The site on the addiction module toxin RelE, from Enterobacterales, poses a mixed chemical problem. A strand offers backbone groups for hydrogen bonding, while the helices beside it scatter small nonpolar patches among lysines, each a long hydrocarbon stem with a charged tip. A 65-residue minibinder has to accommodate both surfaces.

Target sequence: MSDTFKATLKFKALAKKEWDSLNPSIREKFAKVLKKRAASYEALTMPANRLSLQHNCYKIKLRNDGFRLAYTVTSDDAGNVRVTVTVVAVDRRDEIYEDLNRRLAGK

Starting binder: DDDDDVSEITFYTFYPKTDDPNAYYVLEKYKKKTKSGKLIYRAKLYYYDGNDKEYFLGKKDWPVQ

Structure prediction before any mutation:
């Protein structure tokens, strides 16, 4: 058997509302990045993208668009070959971090 | 429609033993609600060659029971 990796993408309720409200072109850009990162545990958890070690939280930046997306990664097995990626916030760069700690601490 | 409410997205990445060691497949599976209110499952299959070029190989829809 060759290597396989499974990533299940979920959204917290507030993040889903933010995602659904995005301009379709911005949403497509985020979806493309999420799909590429979901190819491996290493790609999902690169230290350069980390926002919180405690919450295993990472960011996607759309530098030219001024938007950011934050997600957490939870391993569903000991080998990190099955993971859940939870999008916790999608917002403009300057606003996304004001609520992030609150969202990460609860639902 | 691609605007429809999409949920429960799962990516399965497969690195086959092939001539191109950097190539891989991604199966994207999700549930979506169409504009008419129907729930369907959709699966899309992609191939990525060693130059990071994406090839869409097809999709399959089926109703949620």
């Amino acid at each position: 058997m060759s290597d396989t990796f499974k990533a299940t993408l979920k959204f917290k309720a507030l993040a889903k509302k933010e995602w659904d409200s995005l301009n379709p072109s911005i949403r497509e850009k985020f979806a493309k990045v999420l799909k590429k990162r979901a190819a491996s545990y290493e790609a999902l958890t690169m230290p350069a993208n980390r926002l919180s070690l405690q919450h295993n939280c990472y960011k996607i930046k759309l530098r030219n668009d001024g938007f950011r997306l934050a997600y957490t990664v939870t391993s569903d097995d000991a080998g990190n070959v099955r993971v859940t990626v939870t999008v916790v916030a999608v917002d403009r760069r300057d606003e996304i971090y004001e609520d992030l700690n609150r969202r990460l601490a609860g639902k | 429609d691609d605007d429809d409410d999409v949920s429960e997205i799962t990516f399965y990445t497969f690195y086959p033993k092939t001539d191109d060691p950097n190539a891989y497949y991604v199966l994207e599976k999700y549930k979506k609600k169409t504009k008419s209110g129907k729930l369907i499952y959709r699966a899309k299959l992609y191939y990525y060659d060693g130059n990071d070029k994406e090839y869409f190989l097809g999709k399959k829809d089926w109703p949620v029971q």

All structures here are predicted, and every judgment of binding is computed from their interfaces rather than measured.

At the start, the binder's first strand pairs with the target's: binder I9, F11, T13 and Y15 make backbone hydrogen bonds with target L9, A7, F5 and D3, respectively. Binder Y46 and E54 meet target K35, and binder D52 forms a salt bridge with target K36. Each step changes the incumbent, the best binder so far, and only improvements are carried forward.

## Step 1: F14->D

F14->D appears to impair predicted binding. In the incumbent, this first-strand phenylalanine rests against target T4; with aspartate, the binder cannot be placed reliably. Aspartate offers little nonpolar surface and is a poor strand former, either of which could account for the loss.

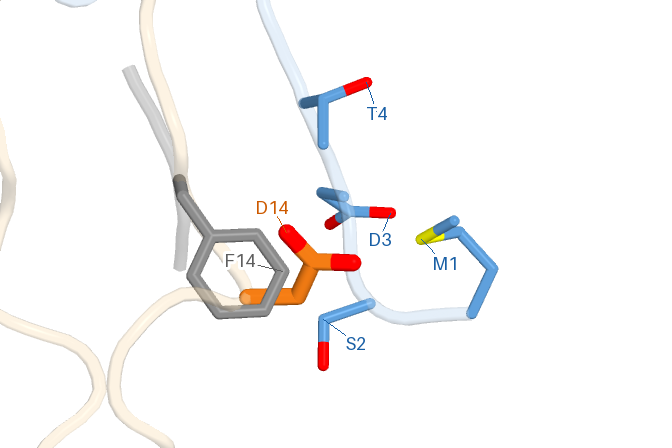
F14->D, overlaid on the earlier pose, with the old side chain gray, the new one orange and target M1, S2, D3 and T4 blue. Here and below, any dashes link polar atoms that lie close in one sampled model; the discussion ignores those that don't recur across predictions.

## Step 2: F11->V

Once F11->V is made, the modelled interaction is undermined. Binder F11 reaches from the first strand to target L9, K35 and A38, tying into both strand and helix. The variant has no well-defined bound position. Valine suits a strand, but is probably too short to fill this space.

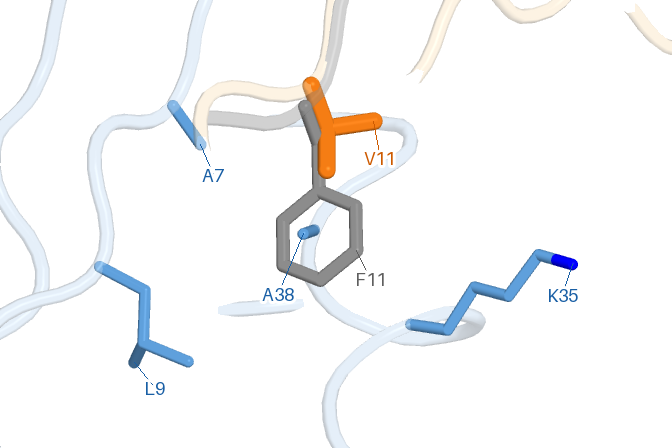
F11->V beside target A7, L9, K35 and A38.

## Step 3: T10->F

T10->F has essentially no effect on predicted binding, so the incumbent stays. The threonine, on the first strand, lies against target K6, whereas the phenylalanine leans toward target T8. One contact along the target strand seems to be traded for another of similar worth.

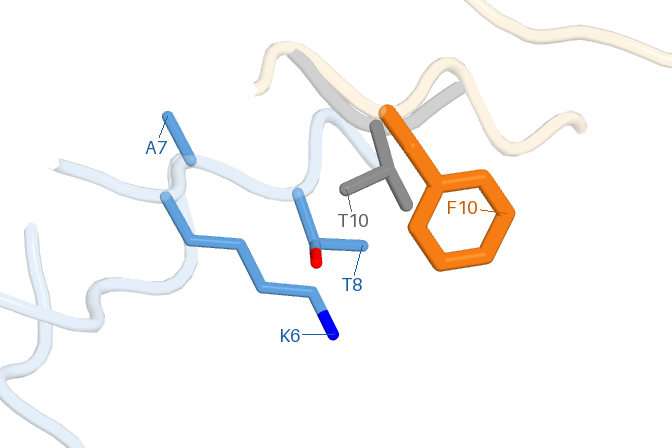
T10->F alongside target K6, A7 and T8.

## Step 4: T13->M and Y15->L

Together, T13->M and Y15->L appear to impair modelled binding. Besides pairing with the target strand, both original residues engage target A39, T13 by packing and Y15 by a hydrogen bond to its backbone. Leucine's side chain cannot make that bond, and methionine lacks threonine's strand-favoring branch. The variant's placement is uncertain, however, and neither change can be singled out.

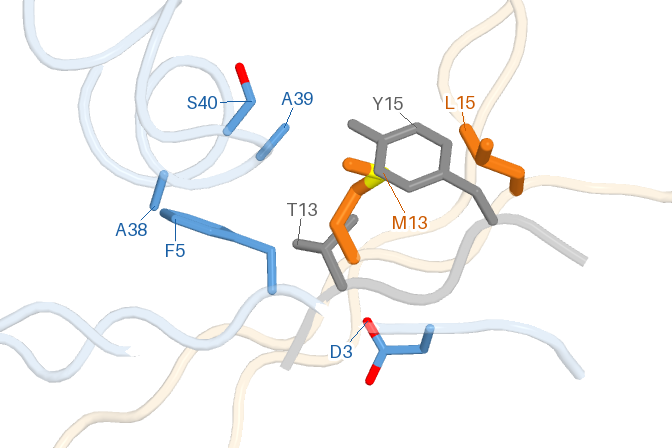
T13->M and Y15->L with target D3, F5, A38, A39 and S40.

## Step 5: S7->D and E28->D

With S7->D and E28->D in place, the predicted interaction is strengthened, and both enter the incumbent. Binder S7, in the N-terminal loop, has no lasting partner, but D7 forms a salt bridge with target K16. On the second strand, E28 only grazes target K35, while the shorter D28 pairs with its charge. Binder Y48 also gains packing and a hydrogen bond to that lysine, and binder T10 bonds to target T8. Better charge pairing is a plausible cause, though each change's share is unknown.

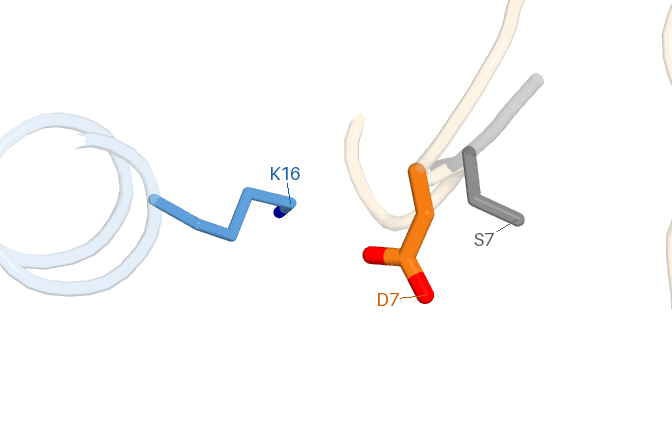
S7->D next to target K16.

## Step 6: I9->A and D28->E

Combining I9->A with D28->E weakens computed binding. Alanine keeps the first strand's backbone bond to target L9 and packs against it. Restoring glutamate gives up the salt bridge to target K35, and binder Y48, T10 and F14 also lose interactions. The strand pairing at position 9 survives, but the cost could come from either change.

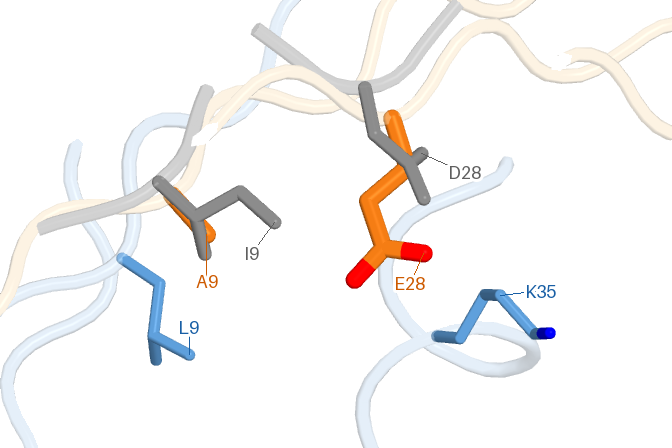
I9->A and D28->E with target L9 and K35.

## Step 7: D7->Q and Y15->R

D7->Q with Y15->R appears to impair predicted binding. Glutamine still touches target K16 but has no charge to offer it. Arginine keeps the hydrogen bond to the backbone of target A39, yet loses tyrosine's packing and backbone pairing with target D3. A missing salt bridge and a frayed strand end could both contribute.

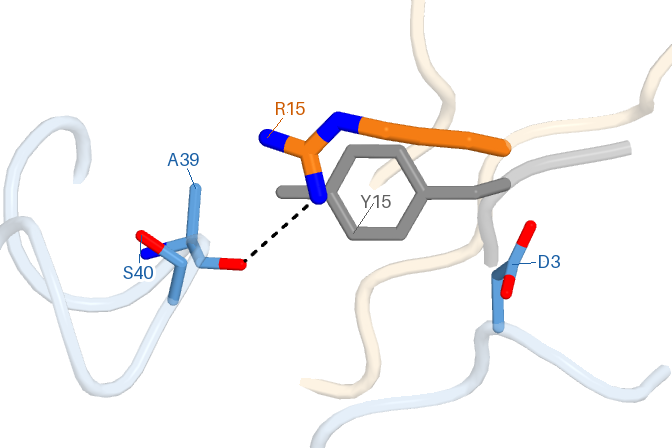
Y15->R near target D3, A39 and S40.

## Step 8: E8->W

Once E8->W is made, the modelled interaction is severely undermined. Binder E8 sits in the loop just before the first strand, against target T8 and K10. With tryptophan, no dependable complex emerges. The bulky indole may fit poorly at the entrance to the strand, though there are no new contacts to confirm it.

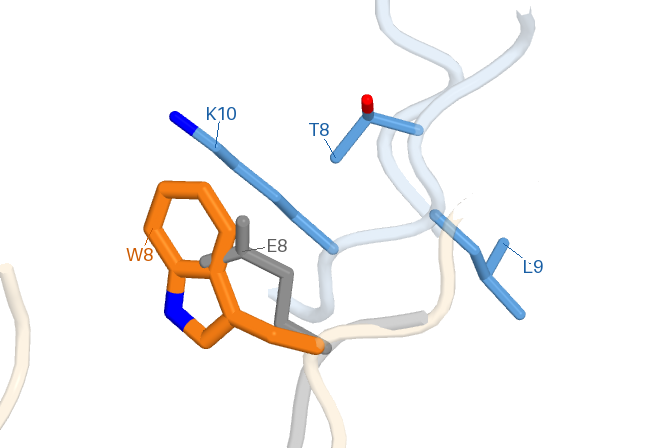
E8->W opposite target T8, L9 and K10.

## Step 9: D3->H and D61->E

D3->H plus D61->E improves predicted binding, and both are carried forward. Binder D3 has no settled contact, whereas H3 nestles against target W19 and A31 and makes a backbone hydrogen bond to that tryptophan. Binder D1 now reaches target P24 and forms a salt bridge with target R27. Some contacts lapse, including the bridge from binder D28 to target K35.

Position 61, on the fourth strand, has no steady target contact in either form. That points toward histidine anchoring the N-terminal loop, although this step does not isolate it.

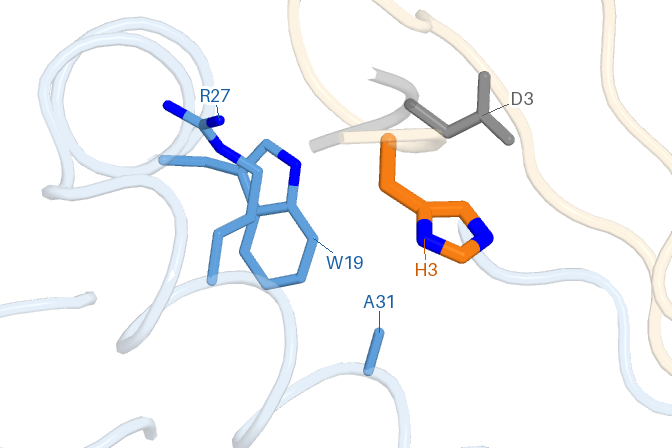
D3->H with target W19, R27 and A31, the old binder overlaid on the new pose.

## Step 10: D7->A

D7->A appears to impair computed binding. The loop's aspartate forms a salt bridge with target K16, while alanine merely brushes target F11 and K16; binder E8 also slips off target K10. Made alone, this change is direct evidence that D7 contributes, probably through its charge.

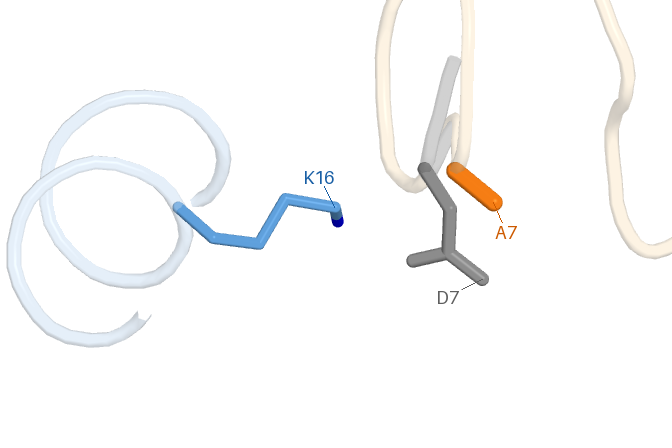
D7->A beside target K16.

## Step 11: Y46->E

After Y46->E, the predicted interaction is greatly undermined. The third-strand tyrosine lies against target K35, and glutamate replaces that packing with a salt bridge. Meanwhile, binder K44 ends up near the same lysine, positive against positive, and binder D4 and D5 lose their holds on target R27 and K16. An aromatic face seems worth much more here than a complementary charge.

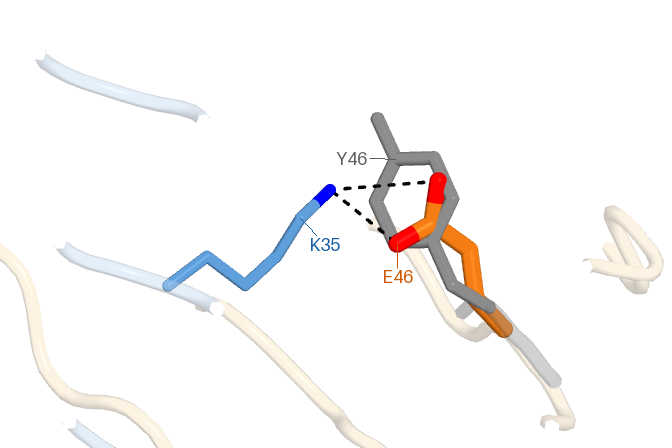
Y46->E next to target K35.

## Step 12: F14->S and Y48->Q

F14->S with Y48->Q sharply weakens modelled binding. In the incumbent, F14 covers target T4, and Y48, on the third strand, hydrogen bonds to target K35. The variant finds no convincing bound arrangement. This echoes the earlier polar replacement of F14, but the glutamine may share the blame.

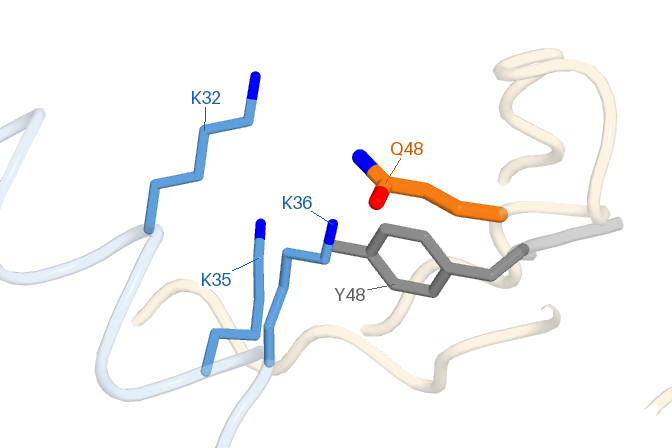
Y48->Q, overlaid on the earlier pose, with target K32, K35 and K36.

## Step 13: D7->I and Y48->F

D7->I and Y48->F together appear to impair predicted binding. Isoleucine lets go of target K16, and the loop loosens further: binder D5 loses its bridge to that lysine, and binder D1 and D4 stop packing against target R27. Phenylalanine exchanges tyrosine's hydrogen bond for packing against target K35 and K36. Given D7->A, losing the aspartate may be explanation enough, leaving the effect of F48 open.

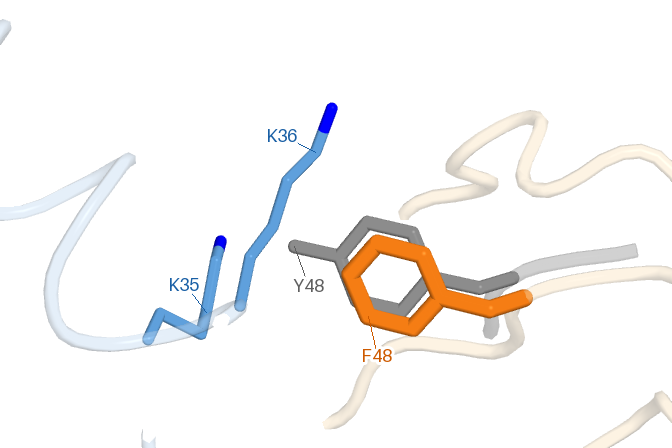
Y48->F beside target K35 and K36.

## Step 14: E54->W

Once E54->W is made, the computed interaction is strengthened, and the variant becomes the incumbent. The fourth-strand glutamate forms a salt bridge with target K35; tryptophan instead lies across target K35 and K36. Binder Y48 loses its hydrogen bond to target K35 as well. Covering the lysine stems with a broad ring probably outweighs these polar contacts, for which water competes.

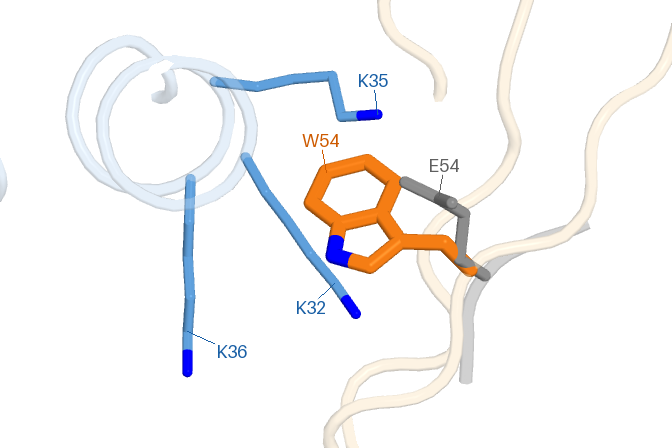
E54->W with target K32, K35 and K36.

## Step 15: E8->F

E8->F leaves predicted binding about the same and is not kept. Like glutamate, phenylalanine rests on target T8 and K10. The loop adjusts, with binder V6 gaining a backbone hydrogen bond to target K16 as binder D7 loses its salt bridge. Position 8 evidently need not be acidic, so tryptophan's earlier trouble more likely reflects size or shape.

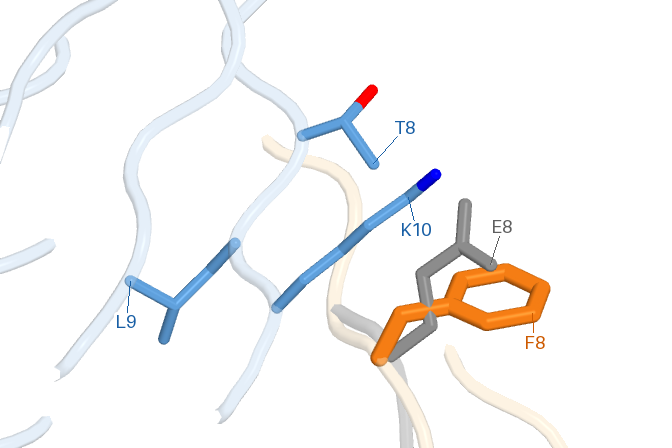
E8->F opposite target T8, L9 and K10.

## Step 16: H3->D and T13->I

H3->D with T13->I appears to impair modelled binding severely. Isoleucine preserves the backbone bond to target F5 and packs more widely, against target F5, A38 and A39. Aspartate, however, abandons histidine's contacts with target W19, E28 and A31, and binder D1 and D4 lose packing too. Release of the N-terminal loop is the likelier cause, although isoleucine is not tested alone.

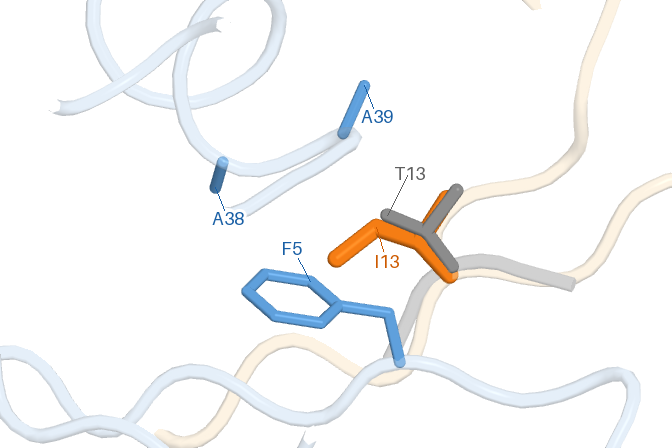
T13->I among target F5, A38 and A39.

## Step 17: D2->K

With D2->K, the predicted interaction is heavily undermined. Binder D2 only skims target E28, so it looks dispensable. Yet lysine settles against target P24, while binder D1 loses its contacts with target P24 and R27, salt bridge included. A positive charge in this acidic loop may disturb how its neighbor meets the arginine.

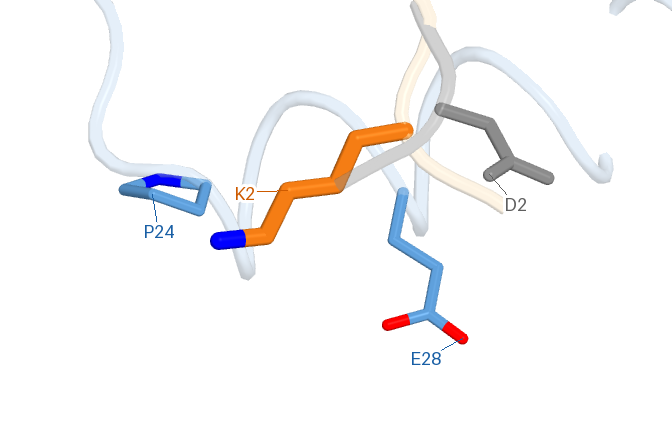
D2->K near target P24 and E28.

## Step 18: D2->R and H3->Q

D2->R plus H3->Q greatly weakens computed binding. Both new loop residues make only glancing contact with target A13. The histidine's interactions with target W19, E28 and A31 disappear, and binder D1 again leaves target P24 and R27. The N-terminus seems to have left its seat, and either change could be responsible.

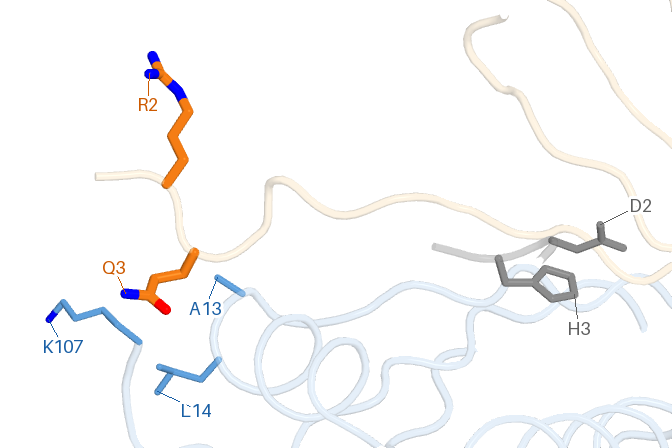
D2->R and H3->Q with target A13, L14 and K107, the old binder overlaid on the new pose.

## Step 19: V6->D and F11->Y

V6->D with F11->Y appears to impair predicted binding badly. Binder V6, in the loop, lightly touches target F11, K16 and D20, while the binder's own F11 fits against target L34, K35 and A38. The variant cannot be positioned with any certainty. Aspartate might be repelled by target D20, or tyrosine might bury an unsatisfied hydroxyl; the step cannot distinguish these.

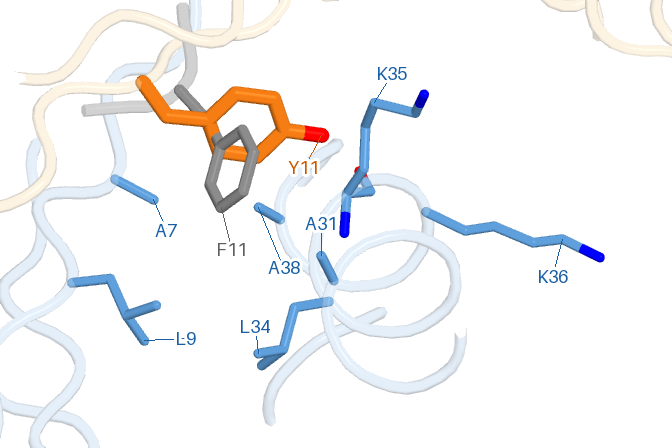
F11->Y, overlaid on the earlier pose, with target residues including A7, L9, L34, K35 and A38.

## The resulting binder

The best design overall comes from step 14. It carries D3->H, S7->D, E28->D, E54->W and D61->E, and is predicted to bind far better than the start, with a confidently modelled interface.

Final binder: DDHDDVDEITFYTFYPKTDDPNAYYVLDKYKKKTKSGKLIYRAKLYYYDGNDKWYFLGKKEWPVQ

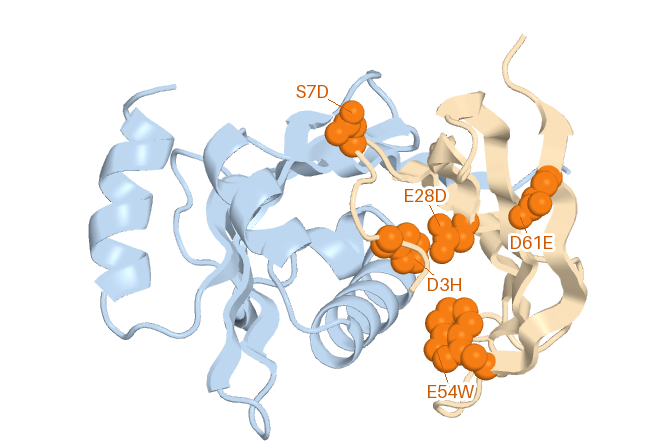
The whole final complex, with the target pale blue, the binder pale orange and side chains that differ from the start as orange spheres.

## What this target wants

The predictions favor a binder whose residues 9 to 15 pair with the target strand. Along that stretch they prefer phenylalanine at 11, reaching the helix at target L34 to A38, phenylalanine at 14 over target T4, and probably tyrosine at 15. Shrinking binder F11 or making binder F14 polar is disfavored. Binder positions 8 and 10 accept phenylalanine without gain, but tryptophan at 8 is very costly.

Around target K35 and K36, the predictions favor aromatic cover from binder Y46 and W54. At both positions a ring outperforms glutamate even though the glutamate forms a salt bridge. Target K16, by contrast, is better served by aspartate at binder position 7, so the best partner for a lysine depends on where that partner sits.

Finally, they favor an acidic N-terminal loop seated on the target helices, with binder H3 against target W19 and A31 and binder D1 paired with target R27. Every variant that replaces that histidine or puts a positive residue at binder position 2 is predicted to bind far worse, though only D2->K is tested alone. Both moves are best avoided, even though binder D2 itself scarcely meets the target.